Side-chain requirements for a minibinder against a Sphingomonas Fe-S-cluster containing protein

The surface that the binder covers on this Fe-S-cluster containing protein from Sphingomonas is largely helical, with a nonpolar patch bordered by charged side chains and a short loop rich in glycine and serine. The binder is a 93-residue minibinder with four helices.

Target sequence: MNVESQLCTSCGLCCTGALHDGAKLEPDEVEPAIAVGLPVLEGTAPTLFALPCPKLEGATCTIYGSRPRVCAAYACRLLEEVRGGRHLDSALPLVAEARRLAGELQAALAPGATFPDSRTERRAGSGSAEVLMRSFALDHYLDRHFRNRSEGPILSSESAS

Starting binder sequence: MRESRFNELREELRAAFAEEYREFYKEELKRDDDDPEEEFKRFRRFIRRLEQIFEEAKKTSGLSPQEVQQALQLVLKKFLSDPRAHEDFFYGR

A model of the two together, with the target as the first chain:
């Protein structure tokens, strides 16, 4: 397994909704996405599916060979650094810490609540103080190490490079 | 509770958080390597100090826990107005 695959199968955060609220679908992807059970959001422009993705098992995508184009094309900042020569041994500890922070937030959320829900609560000024602080900590860490600088809450392969 | 006490608390939290933020980034500037474990320790200490400031405010402010939490939310919103704060406008909210 190559170093990029080793990184991403140890991570999975982009599929959890930790980095983004949803992901863009091209028009020809909508029917296949519905067929495999992705949570497609009707009435959005462009058409989106919501995160967390139900096709994530552990840190592995169960539909890897037929992923939407945005999923196949997206590279977080850490993955770009690994592509550019950052050693895997240097990158994996950052993944482990991000997953630890995500776990702390998940434990503070109500059952069934998602990372996108936590960001909505934070923006609205609702939610418990623990959720606010854990959401702040996770987002600060992800902005520092994972999210691309101009990245929005919707996963898109057309982000500026 | 009086509006002036809430505004005083909000400014007290903002000032204390700003001090911790400045100290965190001052330590980051002193580093000459990129050791992730030392960064994790500093980041965890930074977050723990913010949590301690908030918990002390709950004990000493004279305001209800809900009022203190609302002050916290406004302060955190201020610190989340870094380069990513404008992304909400991108989606038409």
């Amino acid at each position: 397994m190559n170093v990029e695959s080793q990184l991403c199968t140890s991570c999975g955060l982009c599929c959890t909704g930790a980095l983004h609220d949803g992901a863009k679908l091209e028009p020809d992807e909508v029917e296949p996405a519905i067929a495999v059970g992705l949570p497609v959001l009707e009435g959005t422009a462009p058409t989106l599916f919501a995160l967390p993705c139900p096709k994530l098992e552990g840190a592995t995508c169960t539909i890897y060979g037929s992923r939407p184009r945005v999923c196949a094309a997206y590279a977080c900042r850490l993955l770009e650094e690994v592509r550019g020569g950052r050693h895997l041994d240097s990158a994996l500890p950052l993944v482990a810490e991000a997953r630890r922070l995500a776990g702390e937030l998940q434990a503070a959320l109500a059952p069934g609540a998602t990372f996108p829900d936590s960001r909505t609560e934070r923006r609205a000024g609702s939610g418990s103080a623990e959720v606010l602080m854990r959401s702040f900590a996770l987002d600060h860490y992800l902005d520092r190490h994972f999210r691309n600088r101009s990245e929005g809450p919707i996963l898109s392969s057309e982000s500026a490079s | 509770m009086r509006e002036s006490r809430f505004n005083e608390l909000r400014e007290e939290l903002r000032a204390a958080f700003a001090e911790e933020y400045r100290e965190f980034y001052k330590e980051e500037l002193k580093r000459d390597d990129d050791d992730p474990e030392e960064e994790f320790k500093r980041f965890r200490r930074f977050i723990r100090r913010l949590e301690q400031i908030f918990e002390e405010a709950k004990k000493t402010s004279g305001l209800s826990p809900q009022e203190v939490q609302q002050a916290l939310q406004l302060v955190l919103k201020k610190f989340l107005s870094d380069p990513r704060a404008h992304e909400d406008f991108f989606y038409g909210r």

At the outset, the binder's first three helices gather around the target helix that carries M133, F136, H140 and R144. Helix 2 also reaches target P93, L94 and E97, while helix 3 meets the target loop around G125. All structures here are computed, and each effect on binding is a judgement drawn from a model's assessment of the predicted interface, not a measurement. Every round is compared with the parent, the best design up to that point.

1. F43V, in binder helix 2, is predicted to bind far worse. In the parent, the phenylalanine ring lies among target L101, A137, H140 and Y141, whereas with valine the binder cannot be placed reliably. The small, branched side chain probably fails to fill a space that helps seat the helix.

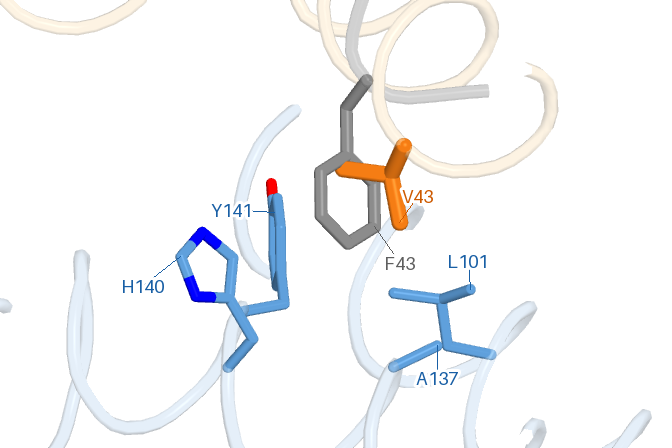
The F43V site with target L101, A137, H140 and Y141, showing the old side chain in gray, the new one in orange and the target residues in blue. In every panel, a dashed line is a polar contact in that particular model; only those that persist from model to model count as bonds in the text.

2. The modelled interaction gets weaker with D34N/L50V/Q69N. Binder position 50, in helix 2, trades its contact with target F136 for one with M133. In helix 3, N69 keeps the hydrogen bond to the target's G127 backbone but no longer reaches A129, and loop position 34 has no stable partner in either form. Shortening the two interface side chains may loosen the fit, although their effects cannot be separated.

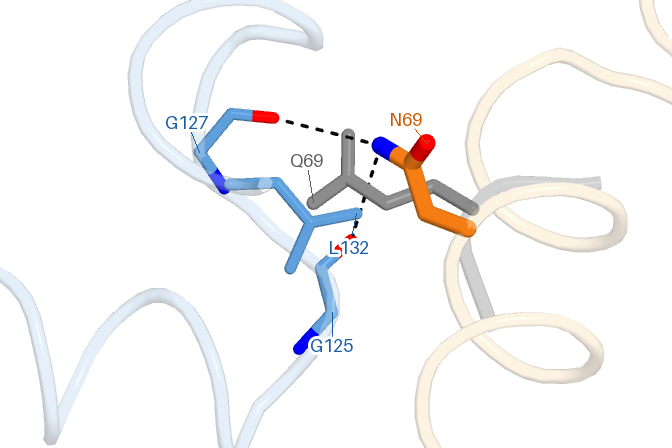
Q69N near target G125, G127 and L132, with the parent superimposed on the new pose.

3. E39V/R44M/F54M, all in helix 2, is expected to reduce affinity sharply. The parent's E39 forms a salt bridge with target R144 and a hydrogen bond with H145, its R44 pairs with target E97, and its F54 rests on target A129. The variant has no dependable bound arrangement. Removing charge pairs and an aromatic contact together is a plausible cause, but no single replacement can be blamed.

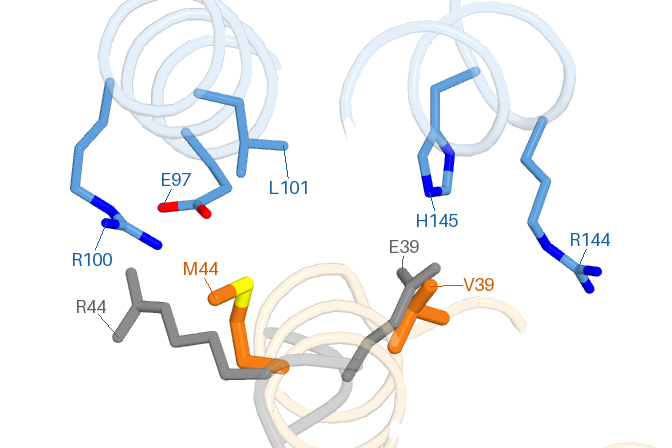
R44M and E39V beside target E97, R100, L101, R144 and H145.

4. Y21W, in helix 1, is predicted to destabilize the complex. Tyrosine lies against target F136 and H140 and hydrogen bonds to the histidine, while tryptophan retains only the F136 contact. The bulkier double ring appears unable to sit against both target residues at once.

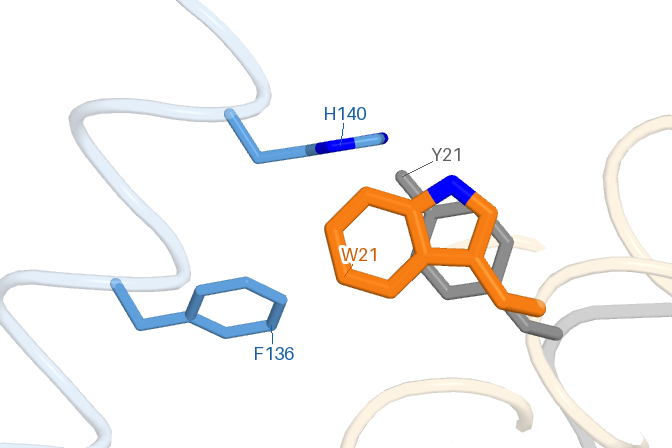
Y21W alongside target F136 and H140.

5. With F40M, in helix 2, the design is predicted to bind worse. Phenylalanine spans target P93, L94, E97 and Y141, of which methionine keeps P93 and E97. Farther away, binder Q73 loses its hydrogen bond to the backbone of target R122. A long, flexible side chain may suit this site poorly, though the result does not establish that a ring is required.

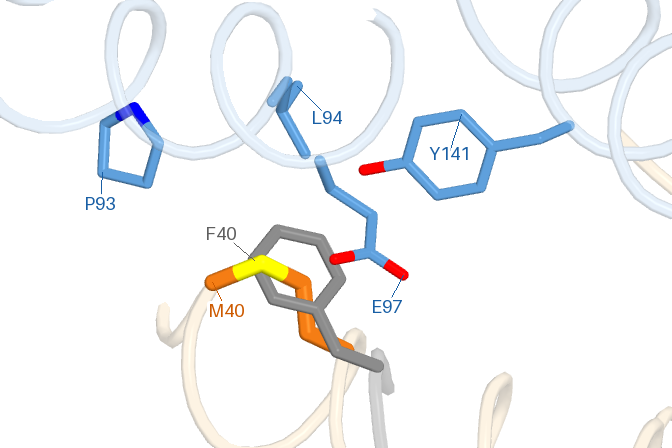
F40M among target P93, L94, E97 and Y141.

6. K77E, in helix 3, is expected to enhance affinity greatly. The lysine has no lasting contact with the target, but glutamate forms a salt bridge with target R122 and lies along R123. Binder Q73 also gains a hydrogen bond to the R123 backbone. The likely explanation is that a negative charge complements these adjacent arginines, which would tend to repel a lysine. K77E is carried forward into the new parent.

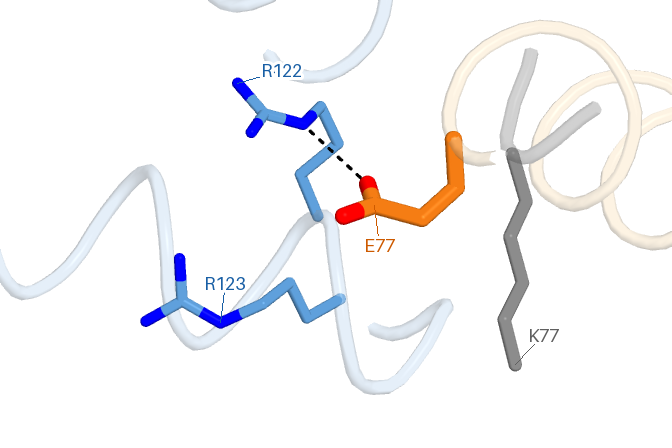
K77E next to target R122 and R123.

7. E28D/E39D/Q73E weakens the modelled interaction. The shorter acids at binder positions 28 and 39, in helices 1 and 2, preserve the salt bridges to target R144. In helix 3, however, E73 loses the hydrogen bonds to the backbone of target R122 and R123, and binder L72 parts from target M133. Glutamine can donate hydrogen bonds to backbone carbonyls and glutamate cannot, which may contribute, although Q73E is not tested alone.

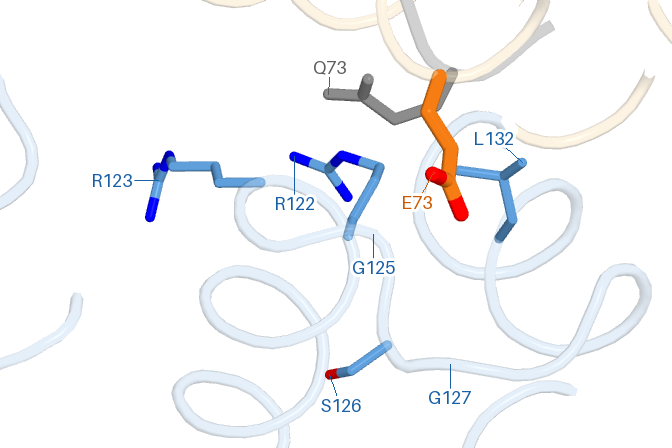
Q73E with target R122, R123, G125, S126, G127 and L132.

8. Predicted binding is essentially unchanged by E87Y, in helix 4. Neither side chain engages the target consistently, which probably explains the tolerance. Elsewhere, binder Q69 gains a hydrogen bond to the target backbone at G125 as binder Q73 loses one at R122. The parent is retained.

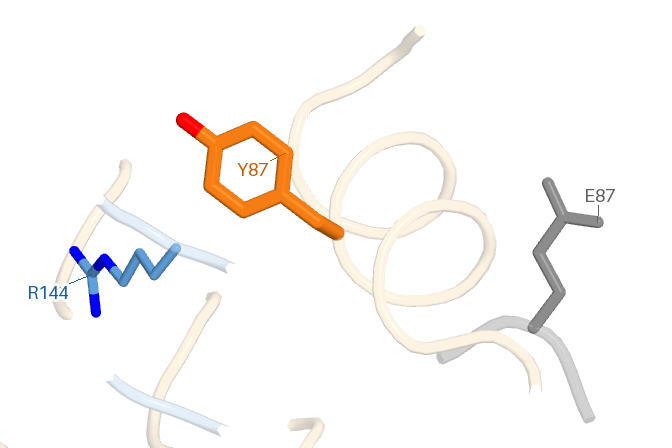
E87Y and target R144, with the parent overlaid on the new pose.

9. D33R, in a binder loop, is expected to leave affinity about the same. The aspartate has no regular partner, and the arginine comes near target R86. This meeting of like charges has no evident cost, perhaps because a loop side chain is free to turn toward solvent.

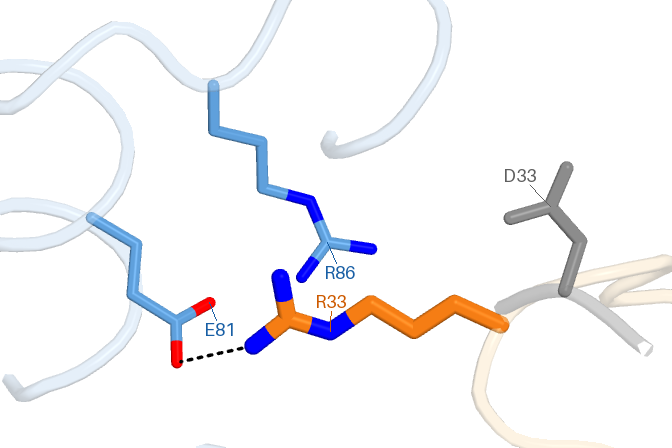
D33R near target E81 and R86, with the parent aligned to the new pose.

10. The complex is predicted to be about as stable with P36S, early in helix 2. The binder's proline sits against target P93, which serine only grazes. This small nonpolar contact seems to contribute little, and the replacement is not adopted.

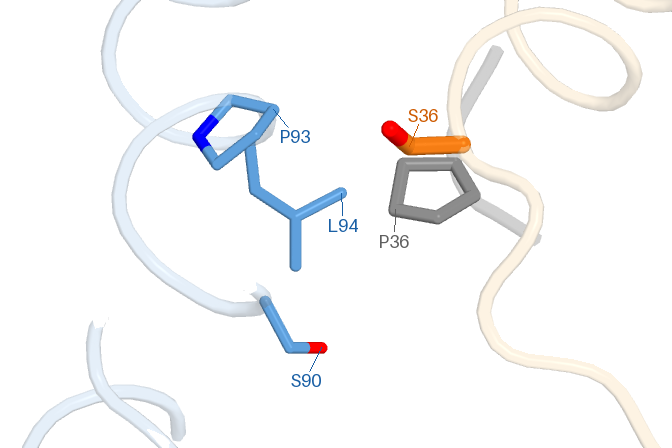
P36S facing target S90, P93 and L94.

11. D34Y/E77D/F79Y is predicted to destabilize the complex severely. Aspartate at binder position 77 keeps the charge but loses both the salt bridge to target R122 and the contact with R123. Also in helix 3, Y79 stays on target F136 and hydrogen bonds to H140, while loop residue Y34 merely brushes target R86 and L94. Binder L80 loses target D139. The shorter reach of aspartate is a reasonable suspect, but the other replacements may share responsibility.

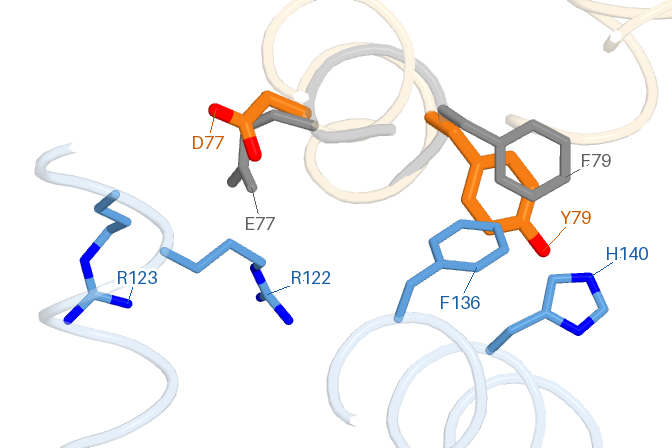
F79Y and E77D with target R122, R123, F136 and H140.

12. Q73F, in helix 3, is expected to reduce affinity. The ring contacts target R122, R123 and G125, but it cannot reproduce glutamine's hydrogen bonds to the backbone of the two arginines. Binder Q69 also loses touch with target A129. As in round 7, this stretch of target backbone appears to prefer a hydrogen bond donor.

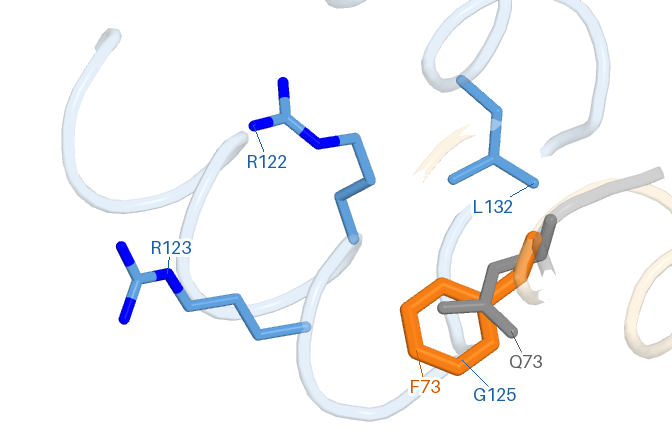
Q73F beside target R122, R123, G125 and L132.

13. The modelled interaction becomes much weaker with E77L. Leucine only skims target R122, so the salt bridge and the R123 contact disappear, along with the hydrogen bond from binder Q73 to R123. Binder F24 and L80 also lose target R144 and D139, respectively. Because the replacement is made alone, it supports the inference that a nonpolar chain of similar size cannot stand in for the acid.

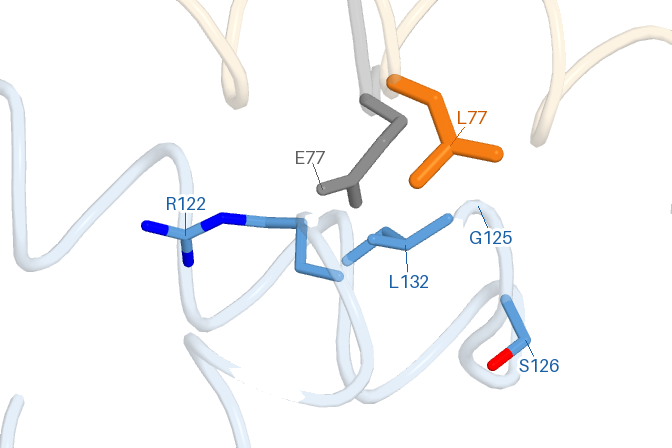
E77L near target R122, G125, S126 and L132, with the parent superimposed on the new pose.

14. E39A, in helix 2, is predicted to bind about as well as the parent. Alanine gives up the salt bridge to target R144 and the hydrogen bond to H145, and binder F40 loses target P93 and L94. The contacts alone do not explain this tolerance. Possibly binder E28, which also pairs with R144, makes the second acid dispensable.

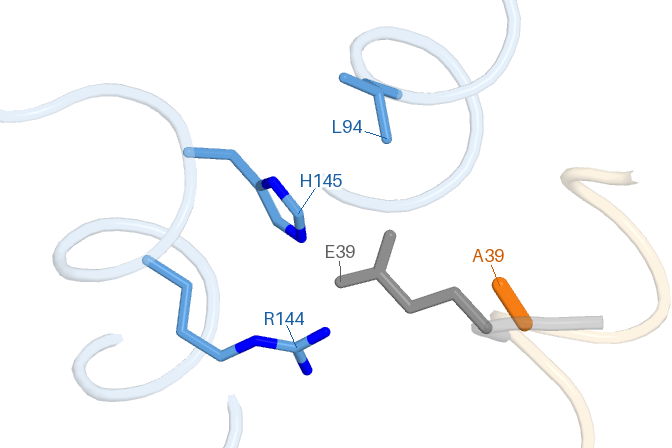
E39A with target L94, R144 and H145.

15. F79I, in helix 3, makes no appreciable difference to the modelled interaction. Phenylalanine touches target F136 and H140, and isoleucine keeps only F136. A branched nonpolar side chain seems sufficient here, but it offers no advantage and the parent stays.

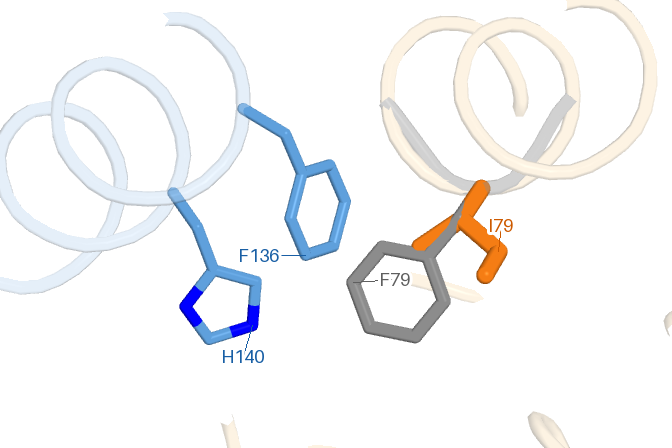
F79I next to target F136 and H140.

16. A large reduction in affinity is expected from Y21F/L72Y/L76F. Binder F21 settles against target F136, whereas this parent's tyrosine has only a glancing contact with H140. In helix 3, both new aromatic residues lose the leucines' contacts with target L132: Y72 keeps M133, and F76 meets R122, M133 and F136. Binder F24 and L80 lose contacts too. The larger rings may crowd a closely fitted helix, though the round isolates none of the replacements.

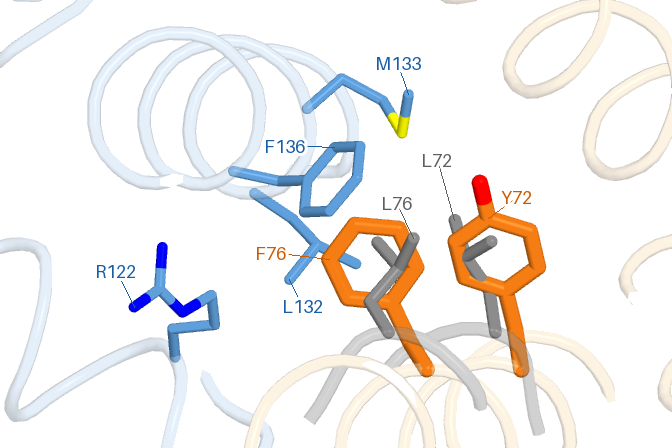
L76F and L72Y among target R122, L132, M133 and F136.

17. E77W is predicted to bind much worse. Tryptophan still lies against target R123 but cannot form the salt bridge with R122, and binder L80 again loses target D139. Taken with lysine, aspartate and leucine, this suggests that the position needs both the negative charge and the length of glutamate.

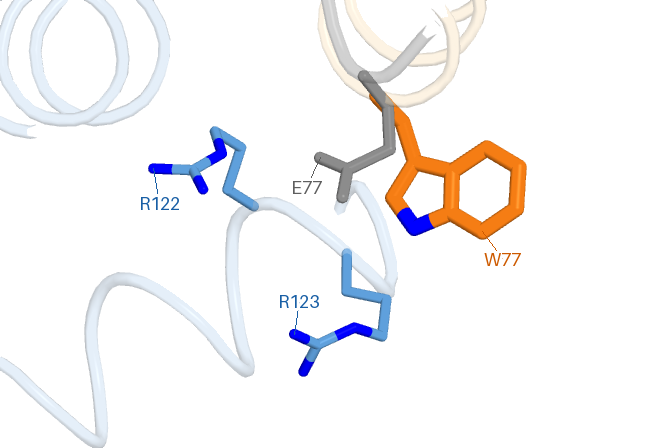
E77W alongside target R122 and R123.

18. Y21F/D34E/F40V is predicted to stabilize the complex. Binder F21 lies against both target F136 and H140, where the parent's tyrosine only brushes H140, and loop position 34 remains without a stable partner. V40 keeps target E97 but relinquishes P93, L94 and Y141. Meanwhile, binder Y25 gains contact with target H140 and a hydrogen bond to R144, and binder P36 reaches target S90. Helix 1 may be seated more closely, but no replacement can take sole credit, and Y21F also occurs in the unfavorable round 16. All three are carried forward.

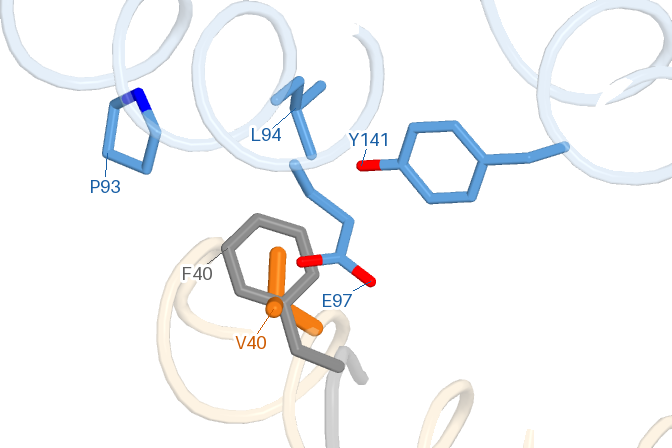
F40V with target P93, L94, E97 and Y141.

The best design overall comes from round 18. It carries Y21F/D34E/F40V/K77E and is predicted to bind far better than the starting design, with a confidently modelled interface.

Final binder sequence: MRESRFNELREELRAAFAEEFREFYKEELKRDDEDPEEEVKRFRRFIRRLEQIFEEAKKTSGLSPQEVQQALQLVLEKFLSDPRAHEDFFYGR

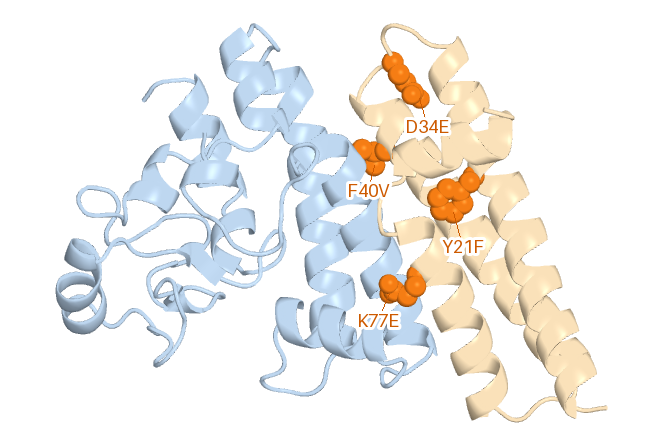
The whole final complex, with the target in pale blue, the binder in pale orange and the side chains of Y21F/D34E/F40V/K77E as orange spheres.

The predictions favor a binder that covers the target helix from L132 to Y141 with closely fitted nonpolar side chains. On the binder, this means a large ring at position 43, supported by I47 and the leucines at 50, 72, 76 and 80. Shrinking position 50 or enlarging 72 and 76 is disfavored, though only on evidence from combined replacements. Position 21 suits a single aromatic ring better than tryptophan. Position 40 follows no simple size rule, since methionine alone is unfavorable while valine is accepted alongside other changes.

Around this core, the clearest predicted preference is for glutamate at binder position 77, facing target R122 and R123, with glutamine at 73 donating hydrogen bonds to their backbone. Binder E28 and R44 retain charge pairs with target R144 and E97, although neither is tested alone, and binder positions 33, 36, 39, 79 and 87 tolerate the single replacements tried. The predictions argue chiefly against a small side chain at 43, the loss of the donor at 73, and a positive, nonpolar or probably shorter residue at 77.